# Tuning a minibinder against a Rhizobium DUF86 protein

Our target is a DUF86 domain-containing protein from Rhizobium.

Target sequence: MARDIQLIFDDILGMIDFIEETVAGRSREKVMMDLLTELGLQRAIEIVSEASRHIPEDLKRLTPEIEWQAIRAIGNILRHEYHRIADEIIWDTIIGDVAGLRSAIHKMRAQTKAA

Starting binder: SDEELKELIEKLIRLIKIFIMLVILYIDVVNNDEDADEDDIEDILYLIGYYKSKIKNAIKEIKSV

Predicted structure:
């Protein structure tokens, strides 16, 4: 817990910014056909997943709309390079989960500053 | 609207594809991946259930249009 939780939040938000900027205004095909872009998005999601493992359970309970175990599992699948499924999960995570995760981090940050 | 319904159907198809690919991955990992451990298998199983729930919700959304 004495790990700087604000640095964890900064890492997650920075990766969310990277993801959103990378995909902004682009089709899935344009984004995922470029190997450098695909690898960068995969790594960004892995970083988010790893950082989220350090978030205290008390804070995770403030954001029940986020399936935190799914985020951990997604990162683990991607880290093991099960490439056949990776692009489908990467894209689904980007379009379905990233904005909600941003909102959840801001909620948790507000709580940690109030405490 | 026709556009809203189209987007929901595309979402459902994507979710079904992911679900099927996870099931295939599970079978492959359990039978063939000597490096996979219990945590890997547990995570694949969790995601299968997670995407099953997303499919169920997507069907409800389509029915509500």
């Amino acid at each position: 817990m004495a790990r700087d939780i604000q640095l964890i939040f900064d890492d997650i938000l920075g990766m969310i910014d990277f993801i959103e900027e990378t995909v902004a205004g682009r089709s899935r095909e344009k984004v995922m056909m470029d190997l450098l872009t695909e690898l960068g998005l995969q790594r960004a999601i892995e970083i988010v997943s790893e950082a989220s493992r350090h978030i205290p359970e008390d804070l995770k309970r403030l954001t029940p709309e986020i399936e935190w175990q799914a985020i951990r599992a997604i990162g683990n699948i991607l880290r093991h390079e099960y490439h056949r499924i990776a692009d489908e999960i990467i894209w689904d995570t980007i379009i379905g989960d990233v904005a909600g995760l941003r909102s959840a981090i801001h909620k948790m940050r507000a709580q940690t500053k109030a405490a | 609207s026709d556009e809203e319904l189209k987007e929901l159907i595309e979402k459902l198809i994507r979710l079904i594809k992911i679900f099927i690919m996870l099931v295939i991955l599970y079978i492959d990992v359990v039978n063939n991946d000597e490096d996979a451990d219990e945590d890997d298998i547990e995570d694949i199983l969790y995601l299968i259930g997670y995407y099953k729930s997303k499919i169920k919700n997507a069907i409800k959304e389509i029915k509500s249009v």

Every structure and binding effect I describe comes from computation, with no measurement at the bench.

## 1. Positions 15 and 25

We begin with the starting binder as our reference and make two replacements in its first helix: L to Q at position 15, and L to I at position 25. L15 only grazes the target's D92, while L25 rests against its Y82.

The predicted grip on the target stays about as it was, so we keep the reference. Q15 hydrogen-bonds to D92, and I25 reaches both Y82 and the target's I85. But the binder's K17 and M21 lose their packing with the target's E88, so gains and losses may cancel.

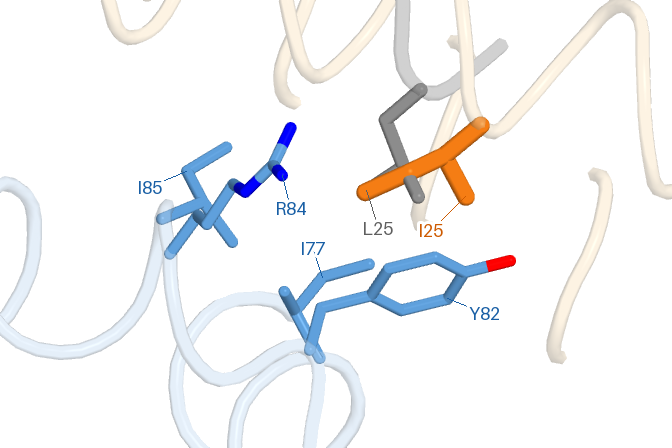
L to I at position 25 near the target's I77, Y82, R84 and I85, with the old side chain gray, the new one orange and target residues blue. Each close-up shows one of several predicted models, with close polar atoms joined by dashes; the discussion ignores those that don't recur across predictions.

## 2. Positions 46 and 50

On the second helix, we try Y to S at position 46 and Y to V at position 50. Y46 hydrogen-bonds to the target's E67 and lies against Q69 and A70; Y50 covers E67 and A70.

I flag a possible loss of affinity in the prediction, and the reference stands. S46 retains only Q69, while V50 keeps the old partners. Removing both rings probably leaves this patch less well covered.

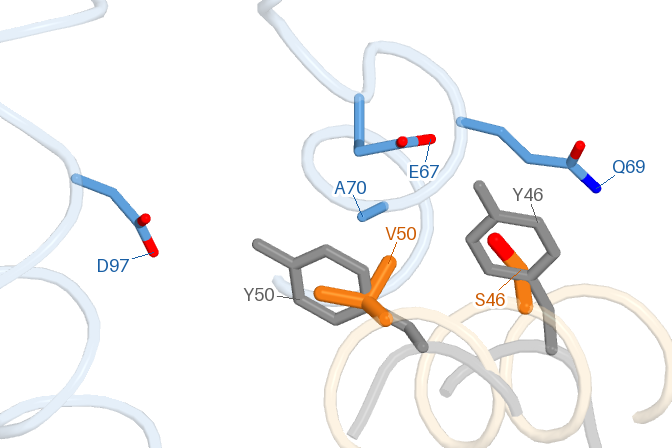
Y to S at position 46 and Y to V at position 50, with the target's E67, Q69, A70 and D97.

## 3. Positions 47 and 51

Now take L to E at position 47 and Y to L at position 51. L47 sits among the target's A70, A73, I74 and I77. Y51 leans on the target's D92 and hydrogen-bonds to it.

The predicted binding outlook is strongly negative, and we keep neither. The variant cannot be placed reliably on the target. Burying a charge in a nonpolar patch is probably costly, and leucine cannot supply tyrosine's hydrogen bond; either could be responsible.

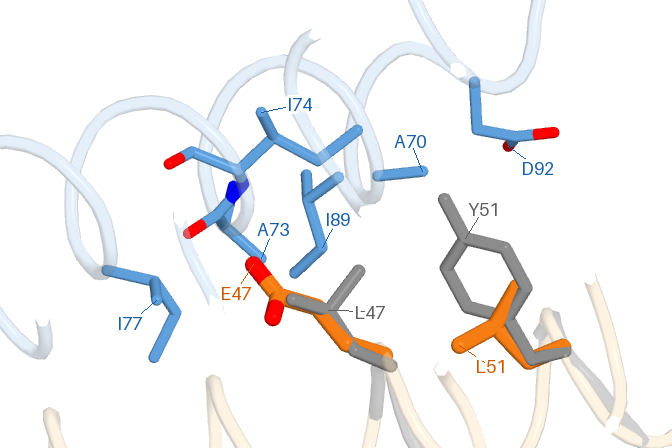
L to E at position 47 and Y to L at position 51, overlaid on the earlier design's pose, with the target's A70, A73, I74, I77, I89 and D92.

## 4. Positions 36 and 47

Here we have A to D at position 36, in the binder's loop, and L to F at position 47. A36 brushes the target's Y82, and L47 occupies that nonpolar patch.

I'd call this pair neutral for predicted binding, so the reference holds. D36 finds no stable partner. F47 keeps leucine's contacts and adds the target's I89, while the binder's I44 loses the target's I77. The patch seems to accept a larger hydrophobic group without clear benefit.

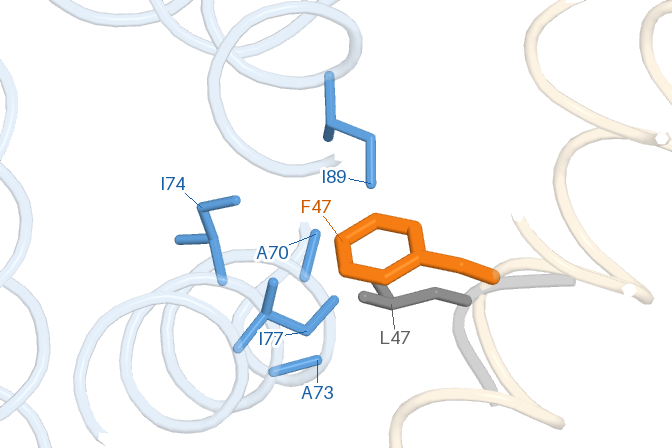
L to F at position 47, with the target's A70, A73, I74, I77 and I89.

## 5. Positions 15 and 53

Consider L to V at position 15 and S to R at position 53. L15 has its glancing contact with the target's D92, and S53, on the second helix, has no lasting contact.

Predicted engagement of the target intensifies, and this variant becomes the reference. V15 still only skims D92, but R53 forms a salt bridge with the target's E67. That charge pair is the likelier explanation, although the replacements arrive together.

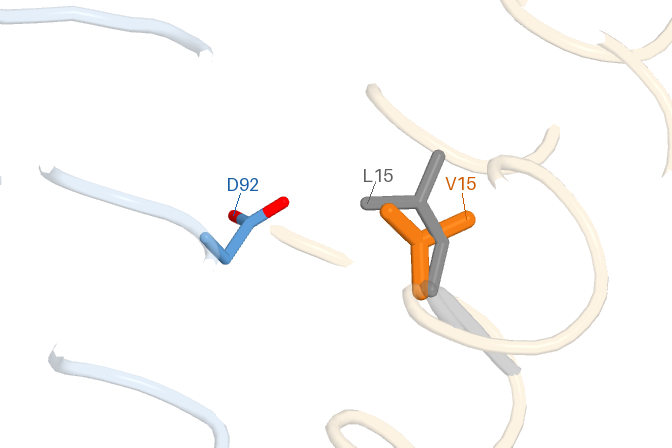
L to V at position 15, beside the target's D92.

## 6. Positions 40 and 47

Next come D to S at position 40 and L to M at position 47. D40 presses against the target's H80 and hydrogen-bonds to it; L47 meets the target's A70, A73, I74 and I77.

The modelled complex is likely looser than the reference, which stays. S40 keeps the hydrogen bond but loses the packing, and M47 touches everything leucine did. The cost may come from the smaller serine or from methionine's flexibility.

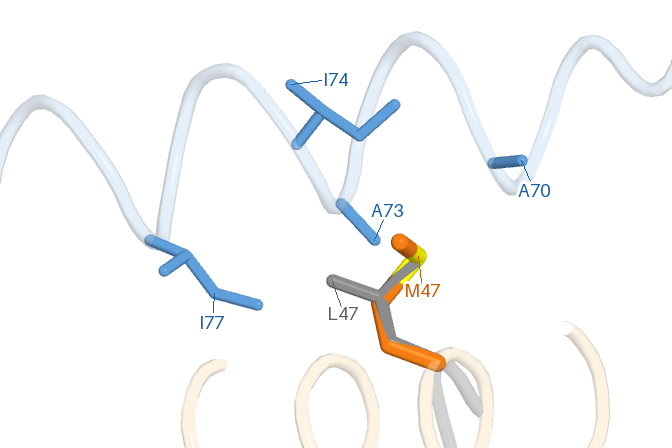
L to M at position 47, with the target's A70, A73, I74 and I77.

## 7. Positions 25 and 46

We alter the binder by L to M at position 25 and Y to F at position 46. L25 contacts the target's Y82. Y46 lies across the target's E67, Q69 and A70, hydrogen-bonding to E67.

Its predicted grip loosens, so both are dropped. M25 trades Y82 for the target's I77. F46 preserves the packing but lacks the hydroxyl, and the binder's R53 also loses its salt bridge. E67 thus gives up these polar links, which plausibly contributes, as might the loss of Y82.

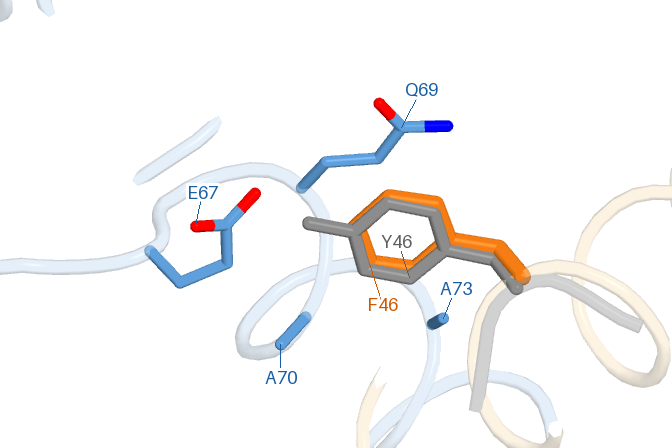
Y to F at position 46, with the target's E67, Q69, A70 and A73.

## 8. Positions 43 and 54

This step combines D to E at position 43 with K to Q at position 54. D43 touches the target's A73 and hydrogen-bonds to N76. K54 forms a salt bridge with the target's D92.

The prediction flags a possible large loss of affinity, and the reference remains. No trustworthy bound arrangement emerges. Glutamine cannot make a salt bridge, and glutamate may be too long beside N76, but we cannot separate these effects.

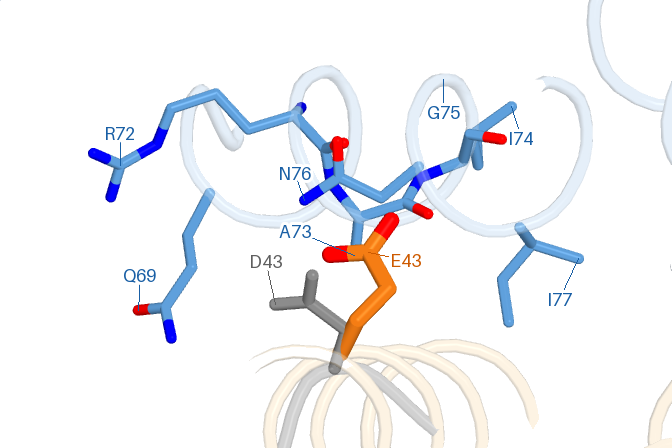
D to E at position 43, overlaid on the earlier design's pose, with the target's Q69, R72, A73, I74, G75, N76 and I77.

## 9. Positions 43 and 53

Let's try D to S at position 43 and R to K at position 53. D43 meets the target's A73 and N76, and R53 pairs with the target's E67.

The predicted outlook is neutral, leaving the reference unchanged. S43 keeps the hydrogen bond to N76 and nestles against A73, N76 and I77, while K53 preserves the salt bridge. Each apparently does its predecessor's job, which suggests position 43 needs no charge.

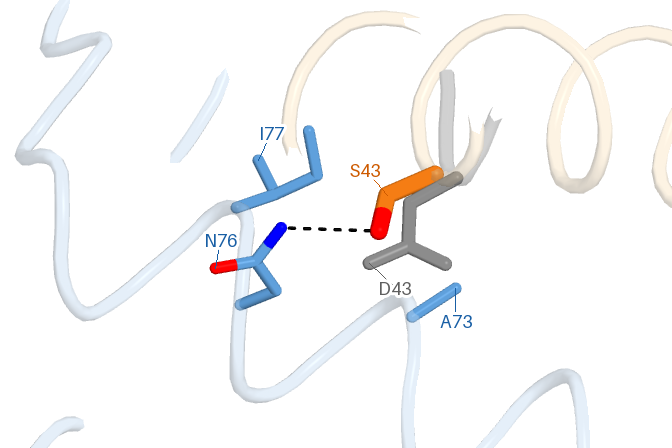
D to S at position 43, with the target's A73, N76 and I77.

## 10. Positions 21 and 46

Now we make M to L at position 21 and Y to D at position 46. M21, on the first helix, lies against the target's R84 and I85. Y46 spans the target's E67, Q69 and A70.

I'd call these a draw for predicted binding, and we don't adopt them. L21 retains only I85. D46 abandons tyrosine's contacts for a salt bridge with the target's R72, and the binder's Y50 and K54 gain polar links to the target's D97. These may compensate, so tyrosine at 46 does not look indispensable.

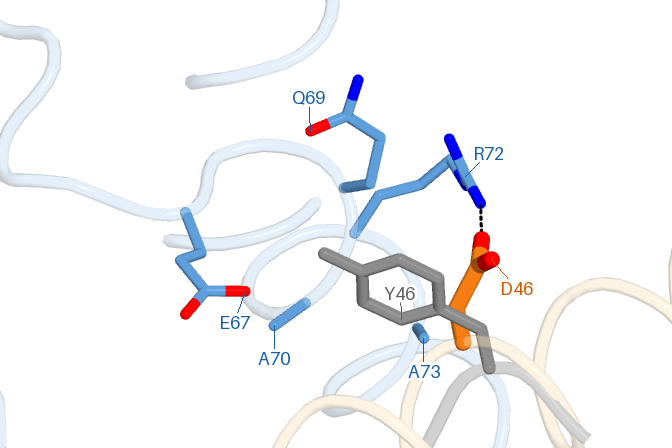
Y to D at position 46, with the target's E67, Q69, A70, R72 and A73.

## 11. Positions 25 and 28

In the first helix, we take L to G at position 25 and D to A at position 28. L25 rests on the target's Y82, while D28 has no regular partner.

Predicted engagement wanes, and we stay with the reference. Neither new residue holds a contact with the target. Glycine removes the packing against Y82 and tends to destabilize helices, making it my main suspect.

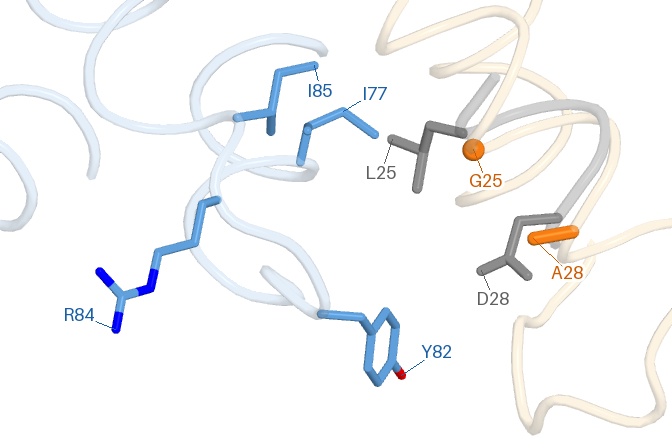
L to G at position 25 and D to A at position 28, with the target's I77, Y82, R84 and I85.

## 12. Positions 22 and 51

Here the replacements are L to Y at position 22 and Y to W at position 51. L22 touches the target's I85, and Y51 has its hydrogen bond and packing with the target's D92.

The modelled complex is likely far looser than the reference, so neither goes forward. Y22 reaches I85 and I89, while W51 touches D92 without the hydrogen bond. That missing bond, or crowding by the larger rings, could explain the drop.

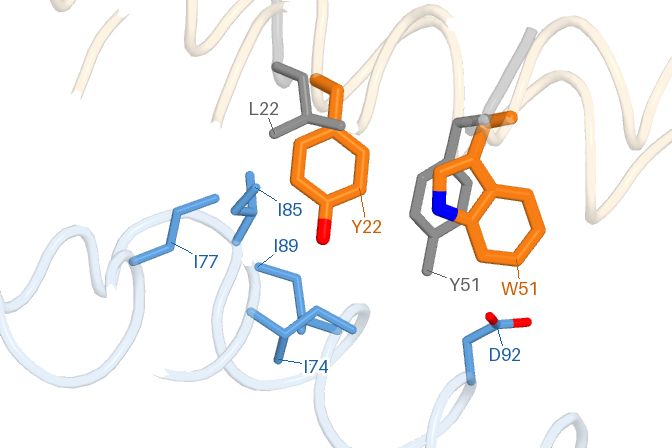
L to Y at position 22 and Y to W at position 51, with the target's I74, I77, I85, I89 and D92.

## 13. Positions 21 and 23

We alter the first helix by M to L at position 21 and V to K at position 23. M21 contacts the target's R84 and I85; V23 makes no consistent contact.

The predicted grip tightens, giving us a new reference with both replacements. L21 touches just I85, and K23 has no steady target partner, so contacts don't explain the gain. Lysine suits a helix better than valine and might help the binder's own fold.

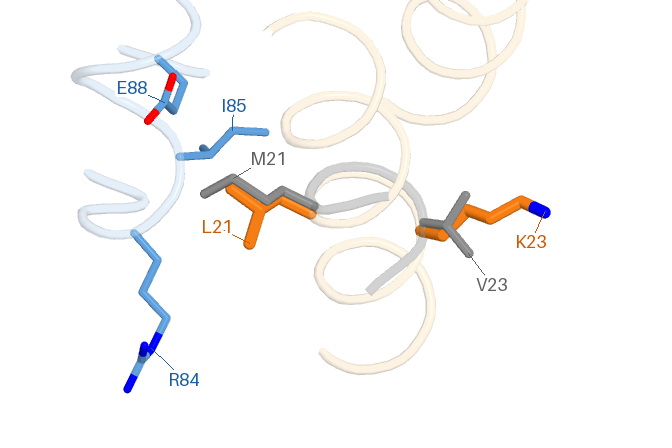
M to L at position 21 and V to K at position 23, with the target's R84, I85 and E88.

## 14. Positions 18 and 50

Consider I to A at position 18 and Y to F at position 50. I18, on the first helix, fits against the target's E88, I89 and D92. Y50 covers the target's E67 and A70.

I flag a possible loss of predicted affinity, and the reference is retained. F50 keeps tyrosine's partners, but A18 makes only faint contact with I85, E88 and I89. The space left by shrinking isoleucine is the likelier cause.

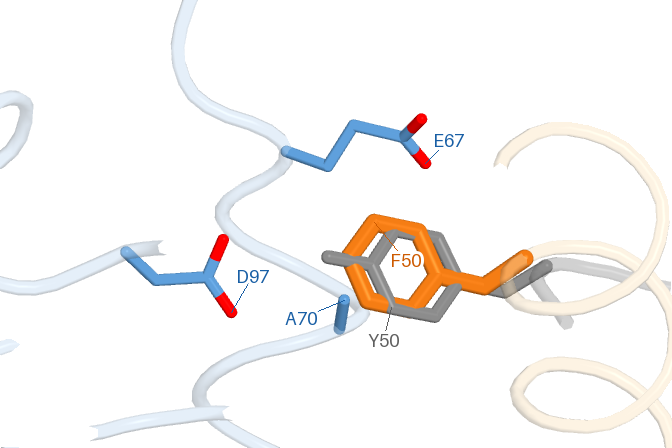
Y to F at position 50, with the target's E67, A70 and D97.

## 15. Positions 24 and 43

Next we pair I to E at position 24 with D to S at position 43. I24, on the first helix, has no settled contact. In this reference, D43 forms a salt bridge with the target's R72, touches A73 and N76, and hydrogen-bonds to N76.

The predicted outlook is positive, and this pair enters the reference. E24 makes a salt bridge with the target's R84. S43 gives up R72 but keeps the other contacts. Since serine here was part of a neutral pair in step 9, I lean toward E24 as the source, though nothing isolates it.

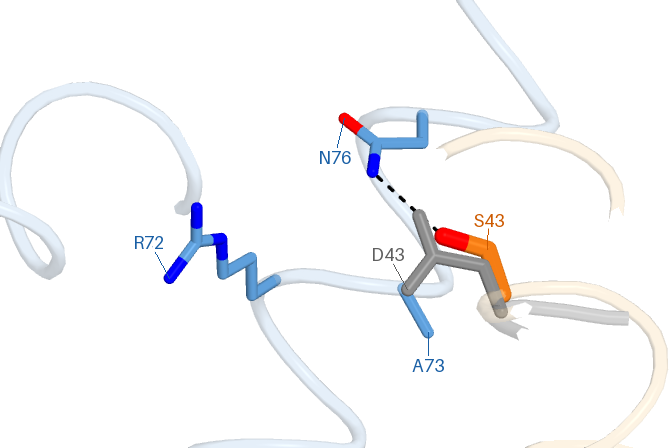
D to S at position 43, with the target's R72, A73 and N76.

## 16. Positions 27 and 39

Now take I to V at position 27 and D to E at position 39. I27 holds no target contact, and D39, on the second helix, just brushes the target's N76.

I'd call this neutral for predicted binding, so the reference carries on. V27 likewise finds no partner. E39 lies against N76, hydrogen-bonds to it, and forms salt bridges with the target's own R53 and R72. Competition from water may explain why these links bring no clear gain.

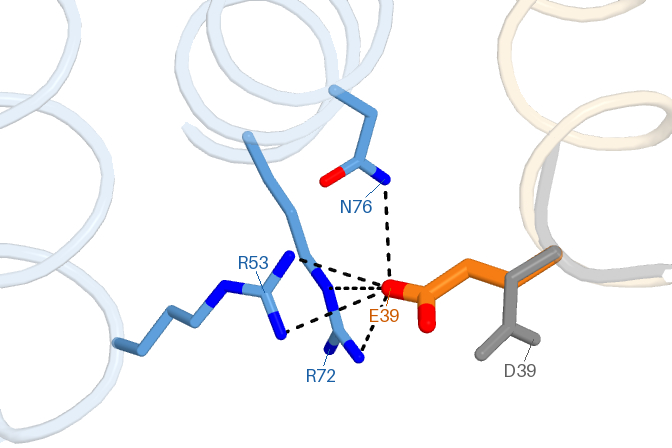
D to E at position 39, with the target's R53, R72 and N76.

## 17. Positions 43 and 51

We try S to N at position 43 and Y to R at position 51. S43 touches the target's A73 and hydrogen-bonds to N76, while Y51 rests on the target's D92 and hydrogen-bonds to it.

Predicted engagement wanes sharply, and we keep the reference. N43 still touches A73 and N76 but loses the hydrogen bond. R51 forms a salt bridge with D92 without the ring's packing. Charge alone seems a poor substitute for tyrosine, although N43 may share the blame.

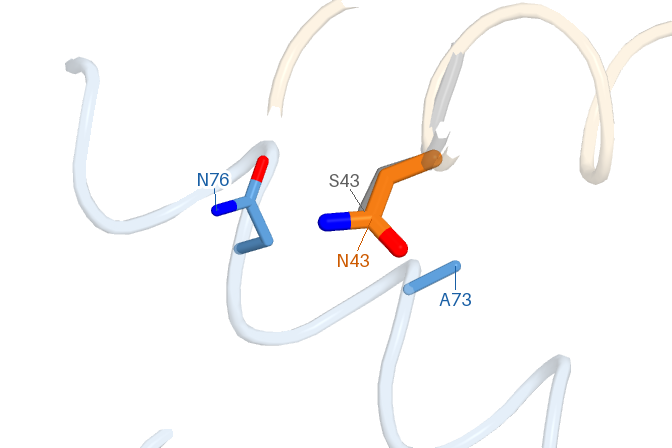
S to N at position 43, with the target's A73 and N76.

## What this target wants

The best design is the reference from step 15, predicted to bind far better than the start, with a confidently modelled interface. It carries L to V at position 15, M to L at 21, V to K at 23, I to E at 24, D to S at 43 and S to R at 53.

Final binder: SDEELKELIEKLIRVIKIFILLKELYIDVVNNDEDADEDDIESILYLIGYYKRKIKNAIKEIKSV

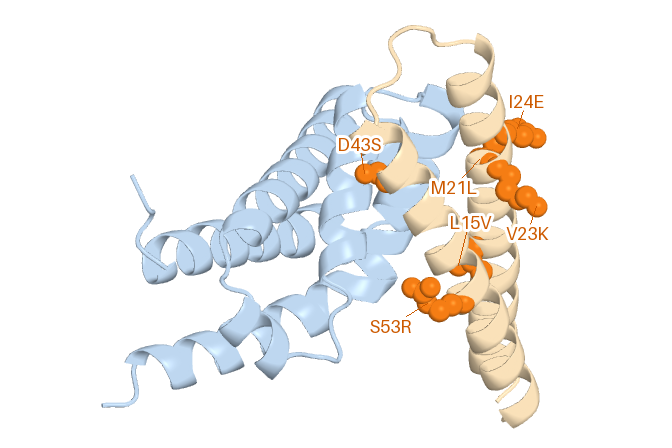
The whole final complex, with the target pale blue, the binder pale orange and side chains that differ from the start as orange spheres.

The predictions favor a hydrophobic core across both binder helices. Position 47 suits leucine or phenylalanine against the target's A70, A73 and I74. The binder's I18 supplies bulk near the target's I89, L21 and L22 meet I85, L25 and V29 meet Y82, and I44 meets I77.

Around that core, they favor matched polar groups. The binder's R14, Y51 and K54 converge on the target's D92, and tyrosine at 51 looks especially worth keeping, since every pair that replaces it fares far worse. Position 43 suits serine or aspartate hydrogen-bonding to the target's N76, and D40 serves the target's H80. The binder's Y46 and Y50 cover the target's E67 and A70, though aspartate at 46 appears tolerated. A positive residue at 53 complements E67, and glutamate at 24 complements the target's R84.

With the caution that every replacement comes paired with another, the predictions argue against a charge at 47, shrinking 18 or 25, removing both rings at 46 and 50, and neutralizing 54. Nor do extra salt bridges guarantee tighter predicted binding, especially when they displace existing packing.